How can a small protein grip a surface that mixes acidic helices, a strand and scattered nonpolar side chains? Charges and backbone groups give up water on binding and need new partners, while nonpolar patches need a close fit. The target posing this problem is a RelE/ParE family toxin of a type II toxin-antitoxin system from Flavobacteriales, possibly a single domain of it.

Target sequence: MVERLEIAYSRKFVHSLDSQLNILFREGILNRIDRAEEMVGEVYEFIENNLDKAVDTPEKVHVAEKKYLRYMVNDKITWFFFFKQEVGKVIMNHVLNNQSPDFSEL

The starting design, a 74-residue minibinder: QEVFYTIRVVRVRGIDDDGNVVEFKLLVERPEGNPTVVARPVSRRRSRSGRRARVRYVVEVDGRVYERTAIVNV

Co-folded model of the target and the binder:
């Protein structure tokens, strides 16, 4: 029987998601605040509903979090939600994208 | 020190000033160990009307009931 894990979010996760949204504005992929608000909701819904699709973080990737979720924003931009597992809960800690040199091949 | 949050998206139904039922999504954010709840609407893009409604709604978080008002796109 699958039970719902508790999901906690760090301040760093919230701020890094904000930073990723700002990148989309600077690149012209977003141009409206209401669409950004909708995307935030879509992200949190996705995380809650898709934890079972998480994969192990490769050792060559220099992040402390041992698992991540992959979220496709569009054909060129993918976000990675890095998290740690603890007893009875998950801590979502960081949002990075595939355009960073460290993560281009995830 | 480091603060952690519970963040969830919930569907709520509220009533606008004309008595119409309005359904919307609410982002509910709660720092762990803190009874304070931050809730704000997360709108879905619908129409080009730009119309906004003041909606009174009720939401339950961790067994506590809150009555709030939000401005939502309709």
């Amino acid at each position: 029987m699958v039970e719902r894990l508790e999901i906690a979010y760090s301040r760093k996760f919230v701020h890094s998601l904000d930073s990723q949204l700002n990148i989309l504005f600077r690149e012209g992929i977003l141009n409206r605040i209401d669409r950004a608000e909708e995307m935030v909701g879509e992200v949190y819904e996705f995380i809650e509903n898709n934890l079972d699709k998480a994969v192990d973080t490769p050792e060559k990737v220099h992040v402390a979090e041992k698992k991540y979720l992959r979220y496709m924003v569009n054909d060129k931009i993918t976000w990675f939600f890095f998290f740690k597992q603890e007893v009875g809960k998950v801590i979502m800690n960081h949002v990075l994208n595939n355009q960073s040199p460290d993560f281009s091949e995830l | 020190q480091e603060v952690f949050y519970t963040i969830r998206v919930v569907r709520v139904r509220g009533i606008d000033d004309d008595g119409n039922v309005v359904e919307f999504k609410l982002l509910v954010e709660r720092p762990e160990g803190n009874p304070t709840v931050v809730a704000r609407p997360v709108s879905r893009r619908r129409s080009r009307s730009g119309r906004r409604a003041r909606v009174r709604y009720v939401v339950e978080v961790d067994g506590r009931v809150y009555e709030r008002t939000a401005i939502v796109n309709v």

Every structure and binding outcome here is computed, not measured. Each candidate is made from the best design so far and compared with it, and its mutations are kept only if the prediction improves.

## Candidate 1

Which word fits the predicted binding of K25N+E32W: stronger or weaker?

Prediction: Weaker. Binder Lys25, on the second strand, forms a salt bridge with target Glu45, which the shorter, neutral Asn only grazes. In a binder loop, Trp32 trades a salt bridge with target Lys89 for packing against Glu6, Ala8 and Lys89. The lost charge pairs may outweigh both that packing and a new hydrogen bond from binder Arg45 to target Glu38.

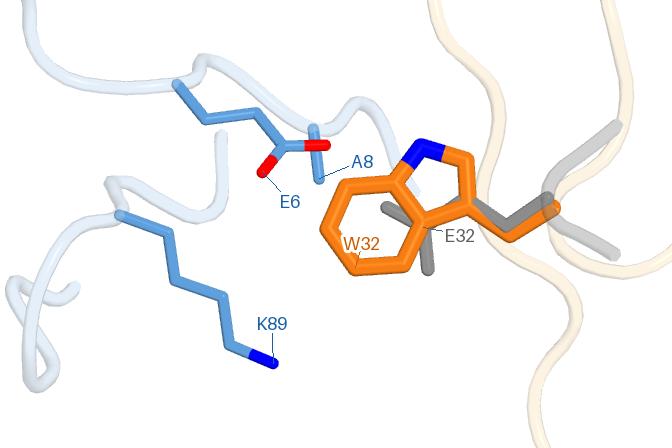
E32W near target Glu6, Ala8 and Lys89, with the old side chain gray, the new one orange and target residues blue. Only one of the repeated predictions is pictured each time, with dashes for its possible hydrogen bonds; the text follows the consensus of the predictions, so the two can differ.

## Candidate 2

Is predicted binding better after I7L+R8D, or not?

Prediction: Not. It's far worse, with no reliable placement of the binder. Both positions lie on its first strand, where Ile7 rests against target Tyr9 and Tyr44, and Arg8 sits near the like-charged target Arg4. Asp should relieve that repulsion, but could introduce another with target Glu48, while Leu reshapes the nonpolar contact.

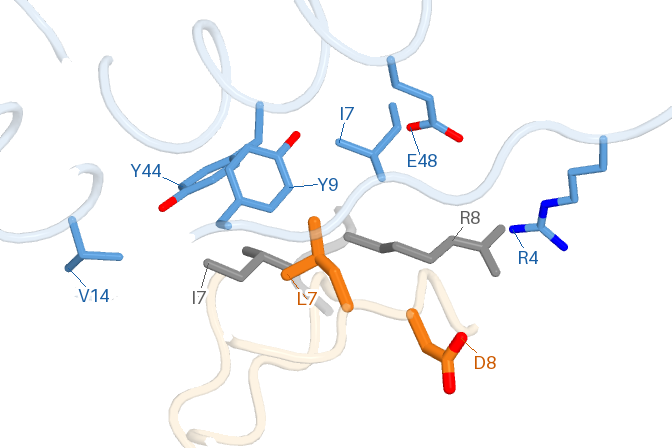
I7L+R8D with target Arg4, Tyr9, Tyr44 and Glu48.

## Candidate 3

Does E2M+Y5V make this a better binder in the model?

Prediction: No, a worse one. Binder Glu2 brushes target Ser10 and Asn93, whereas Met finds no lasting partner. Val5 keeps the first strand's backbone hydrogen bond to target Tyr9 and packs against that residue, but loses the contact Tyr5 makes with target Arg11. Backbone pairing alone may not be enough here.

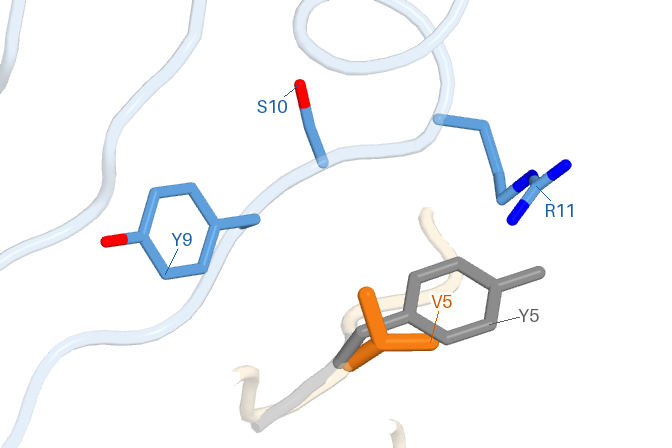
Y5V beside target Tyr9, Ser10 and Arg11.

## Candidate 4

Is E2F+E32Q expected to bind more strongly or more weakly?

Prediction: Far more weakly, and the complex becomes uncertain. Phe puts a bulky ring where binder Glu2 lightly meets the target, and neutral Gln32 cannot form a salt bridge with target Lys89. Their separate effects are unknown.

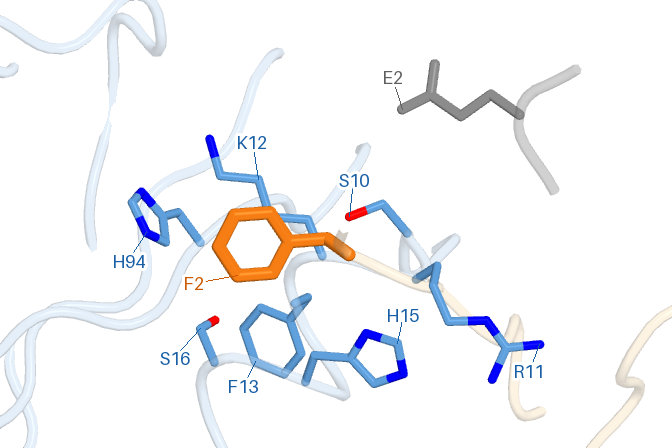
E2F laid onto the earlier design's pose, near target Ser10, Arg11 and Phe13.

## Candidate 5

After I7V+L27E, is modelled binding better, or not?

Prediction: Not. It's much worse, without a dependable binding position. Binder Ile7 and Leu27, on the first and second strands, both contact target Tyr44. Val shortens one side chain and Glu makes the other charged, probably spoiling the nonpolar cover over that ring.

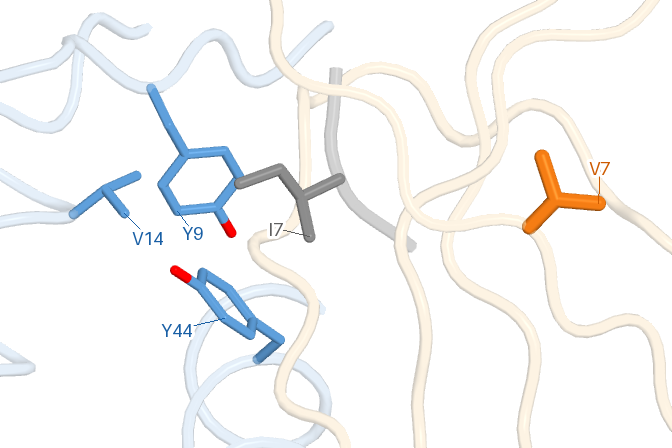
I7V laid onto the earlier design's pose, with target Tyr9, Val14 and Tyr44.

## Candidate 6

Does L26A+P31E improve this binder's predicted grip?

Prediction: Yes, it does, and both mutations are carried forward. Neither second-strand position contacts the target steadily, before or after, though binder Val3 now packs against target Arg11. The effect may be indirect, perhaps because removing proline frees the strand's backbone, but neither mutation is tested alone.

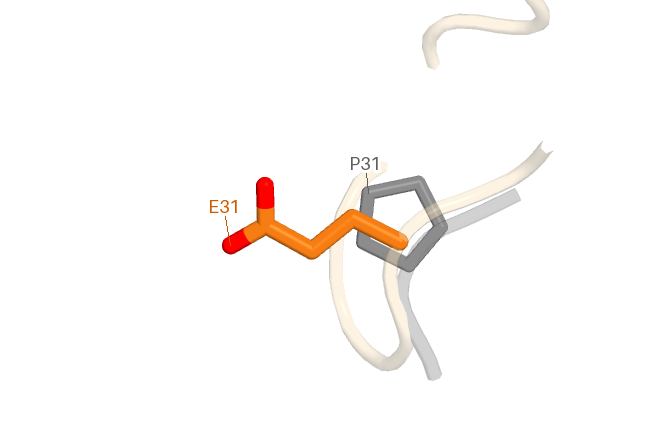
P31E, with no target residue close enough to be drawn.

## Candidate 7

Stronger or weaker: which describes the predicted binding of Y5P+R45H?

Prediction: Weaker by far, with no trustworthy arrangement of the chains. Binder Tyr5 pairs its backbone with target Tyr9, and proline, lacking an amide hydrogen, is poorly suited to such pairing. His also replaces binder Arg45, a loop residue only lightly touching target Glu38, so position 5 is the likelier cause.

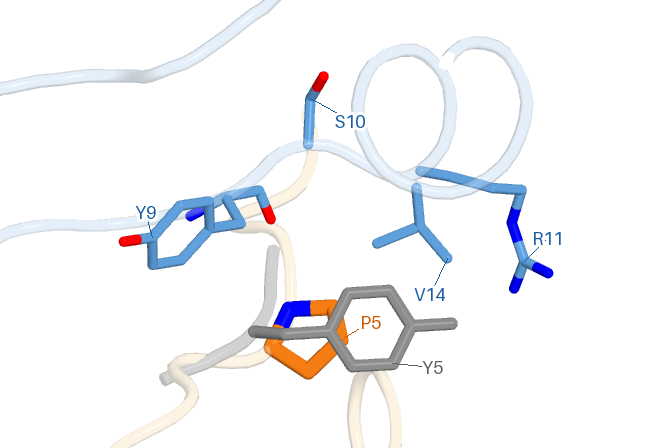
Y5P laid onto the earlier design's pose, with target Tyr9, Ser10 and Arg11.

## Candidate 8

Is binding expected to be better after Y5D+K25I, or not?

Prediction: Not. It's far worse, and the binder's position is unresolved. Asp removes the binder's aromatic ring from target Arg11 and generally fits strands poorly. Ile25 cannot supply the positive charge that pairs with target Glu45. Either loss could matter.

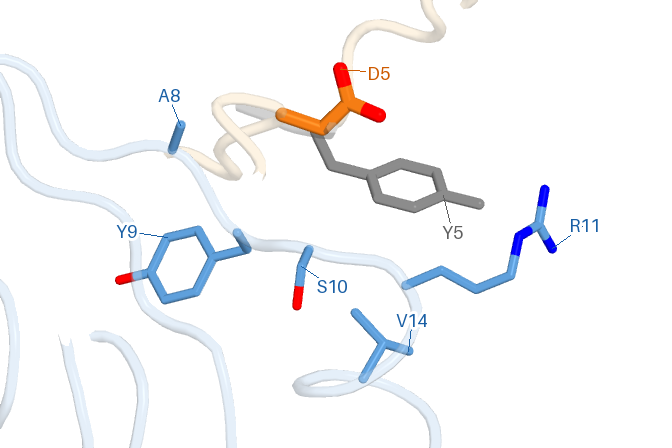
Y5D laid onto the earlier design's pose, with target Tyr9, Arg11 and Val14.

## Candidate 9

Does F4Q+L27M make a better predicted binder?

Prediction: No, a worse one. Binder Phe4, on the first strand, lies against target Ser10 and Ile91. Gln contacts Ala8 and Ile91 and gains a hydrogen bond to target Lys89, but its polar tip may cover Ile91 less well. Binder Met27 still meets target Tyr44, though its flexibility could also carry a cost.

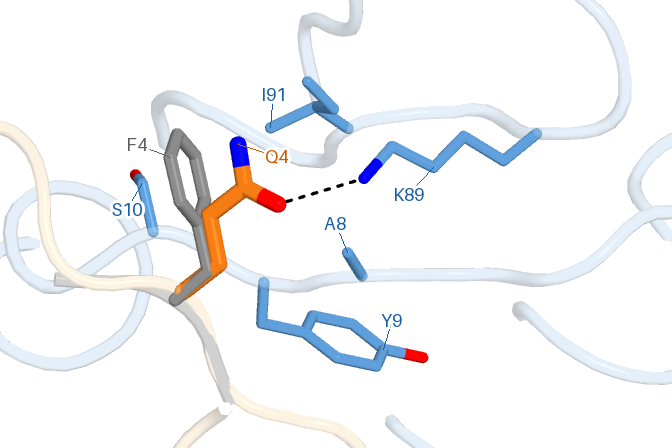
F4Q with target Ala8, Ser10, Lys89 and Ile91.

## Candidate 10

Which is predicted for K25V+V42I, stronger or weaker binding?

Prediction: Weaker. Binder Val25 loses contact with target Glu45, and the salt bridge goes too. In the best design so far, binder loop residue Val42 sits against target Gly41 and makes a backbone hydrogen bond to Glu38. The larger Ile loses that bond and only skims Glu37 and Gly41. A hydrogen bond gained between binder Arg45 and target Glu38 apparently does not compensate.

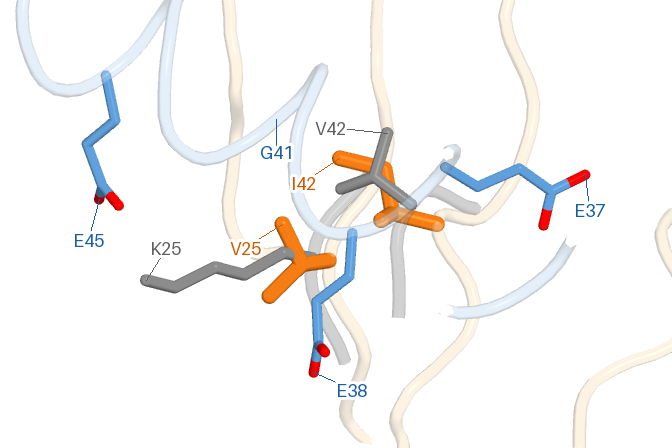
K25V+V42I facing target Glu37, Glu38, Gly41 and Glu45.

## Candidate 11

Is computed binding better after F4Y+R8K, or not?

Prediction: Not better; essentially unchanged. Binder Tyr4 preserves the ring's contacts with target Ser10 and Ile91. Binder Lys8 forms a salt bridge with target Glu48, which Arg8 only brushes, yet no overall gain follows.

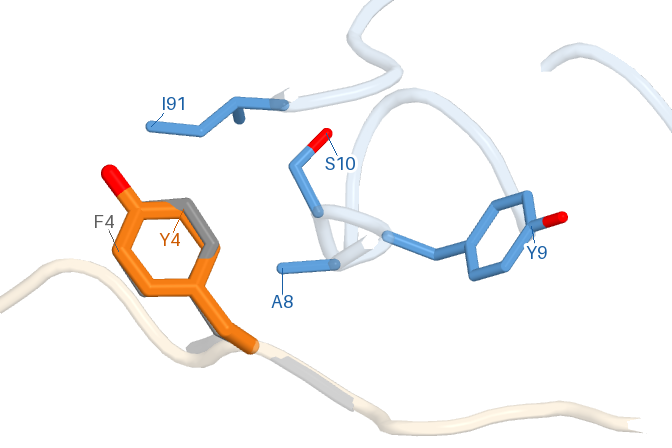
F4Y with target Ala8, Ser10 and Ile91.

## Candidate 12

Does F4Y+E32D make this binder better in the model?

Prediction: No, it's about the same. Binder Tyr4 again matches the contacts of Phe. By now binder Glu32 only grazes target Ala8 and Lys89, so the shorter Asp probably sacrifices little by losing touch.

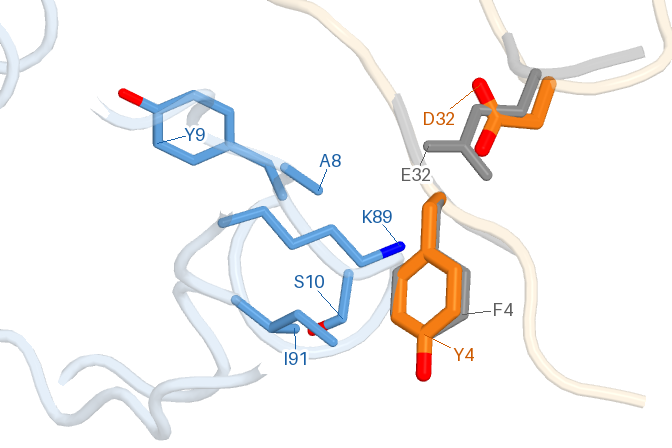
F4Y+E32D near target Ala8, Ser10, Lys89 and Ile91.

## Candidate 13

Is the expected binding of F4M+I7M stronger or weaker?

Prediction: Neither; about equal. Binder Met4 keeps target Ser10 and Ile91 covered and adds Ala8, while binder Met7 retains target Tyr9 and Tyr44. These positions seem to accept a flexible nonpolar chain in place of a ring or a branch.

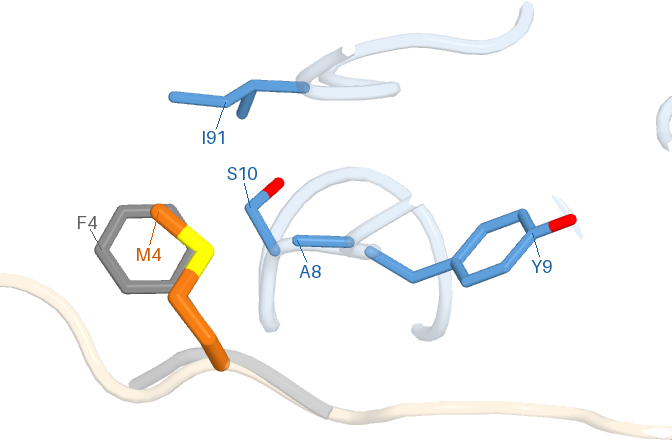
F4M with target Ala8, Ser10 and Ile91.

## Candidate 14

Do I7R+V42I leave predicted binding better, or not?

Prediction: Not. It's worse. Binder Arg7 still reaches target Tyr9 and Tyr44, but brings a charge to an aromatic patch. Binder Ile42 contacts target Glu38 and Gly41, again without the backbone hydrogen bond. Either change could outweigh the added contact between binder Tyr5 and target Ser10.

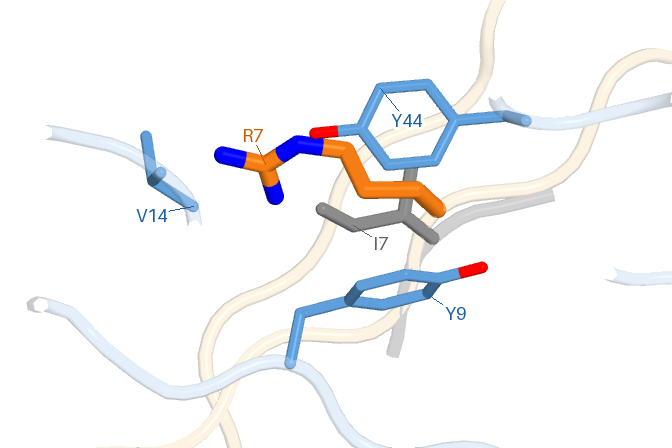
I7R with target Tyr9, Val14 and Tyr44.

## Candidate 15

Does L27P+R44Q give a better modelled binder?

Prediction: No, a far worse one, with no credible docking arrangement. Proline probably distorts the binder's second strand and withdraws Leu27's cover from target Tyr44. Gln also removes the charge of binder loop residue Arg44, which lightly touches target Glu38.

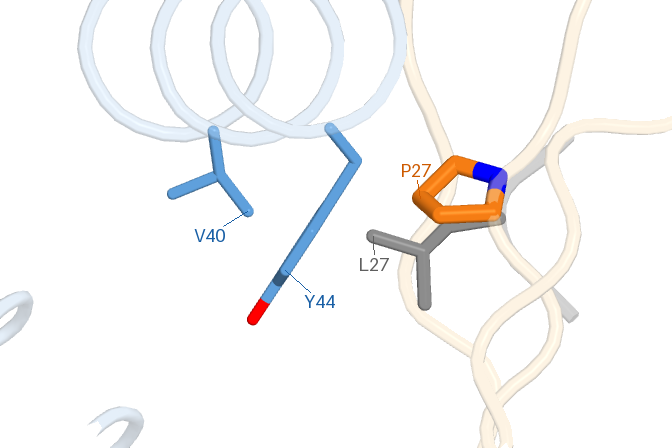
L27P beside target Val40 and Tyr44.

## Candidate 16

For K25N+V42R, is predicted binding stronger or weaker?

Prediction: Much weaker, and the binder's placement is doubtful. Asn25 again removes the binder's charged partner for target Glu45. Arg42 might seem suited to the acidic helix, but it may be too bulky where binder Val42 fits against target Gly41.

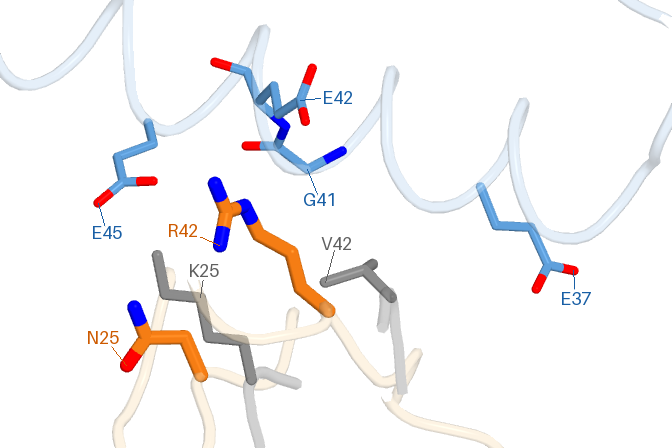
K25N+V42R facing target Glu37, Gly41, Glu42 and Glu45.

## Candidate 17

Is expected binding better after K25R+L27F, or not?

Prediction: Not. It's far worse. Yet binder Arg25 keeps the salt bridge with target Glu45, and binder Phe27 still contacts target Tyr44. The contacts do not explain the drop, though both side chains are larger and may fit less comfortably.

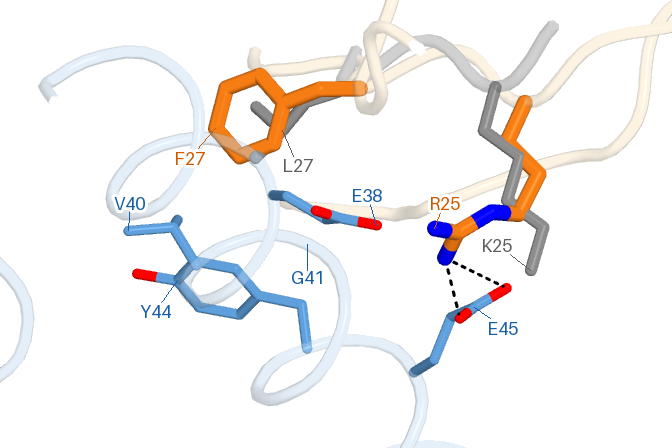
K25R+L27F with target Val40, Gly41, Tyr44 and Glu45.

## Candidate 18

Does E32L+V72L make this a better binder, as predicted?

Prediction: Yes, it does, and both mutations are kept. Binder Leu32 only brushes target Ala8, and position 72, on the fifth strand, has no steady target contact as Val or Leu. Elsewhere, binder Tyr5 gains target Val14, and binder Arg44 meets target Asp34 while nearing the like-charged Arg32. A subtle repositioning may be responsible, but neither mutation can be credited alone.

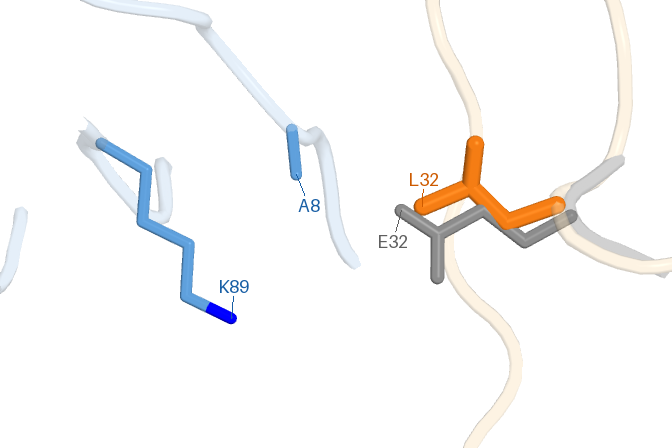
E32L near target Ala8 and Lys89.

## Candidate 19

Which word suits the computed binding of Q1N+R30Q: stronger or weaker?

Prediction: Neither; about equal. Binder positions 1, at the chain's tip, and 30, on the second strand, make no lasting target contact before or after, which probably explains the tolerance.

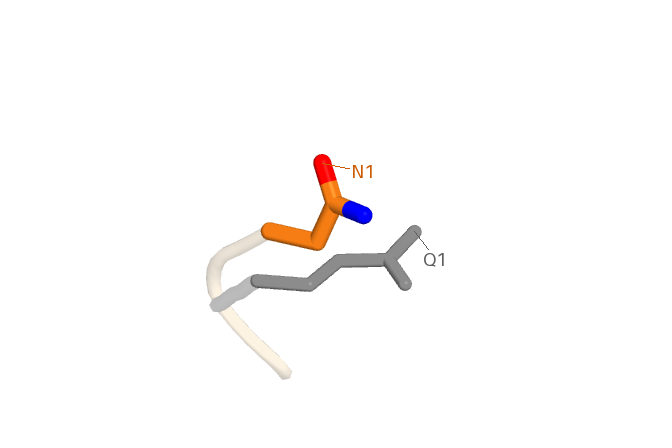
Q1N, with no target residue near enough to be drawn.

## What does this target want from a binder?

The overall best is candidate 18, carrying L26A+P31E+E32L+V72L. Its interface is confidently modelled, and it is predicted to bind far better than the starting design.

Final sequence: QEVFYTIRVVRVRGIDDDGNVVEFKALVERELGNPTVVARPVSRRRSRSGRRARVRYVVEVDGRVYERTAILNV

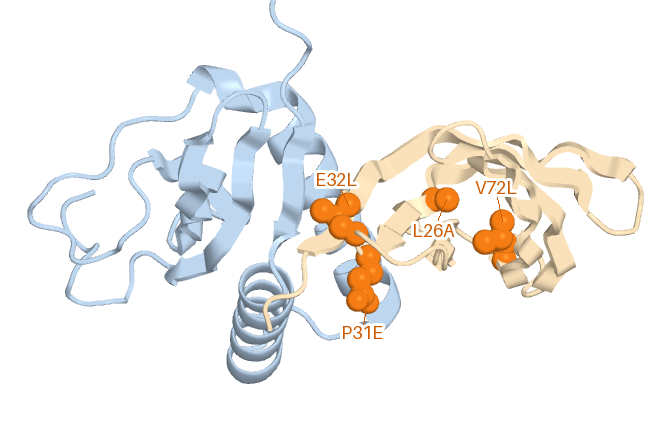
The final complex, with the target pale blue, the binder pale orange and side chains that differ from the start as orange spheres.

The predictions favor a binder that pairs its backbone with the target's, here through Val3 to target Arg11 and Tyr5 to target Tyr9. Tyr5's ring also lies against target Ser10, Arg11 and Val14. Binder position 4 suits Phe, Tyr or Met over target Ile91, and position 7 suits Ile or Met against target Tyr9 and Tyr44, with binder Leu27 completing the cover of Tyr44.

Along the acidic helix, the favored design sets its Val9 and Val42 against target Gly41, and its Arg8, Lys25 and Arg44 form salt bridges with target Glu48, Glu45 and Glu38, respectively. Lys also serves at position 8.

Because every candidate carries paired mutations, the warnings are inferences. The predictions argue against proline in the contacting strands, charge at binder positions 7 and 27, larger side chains at 42, and replacing Tyr5, Lys25 or Leu27. They favor preserving this contact surface while exploring positions at its edge or away from it, where the predicted gains arise.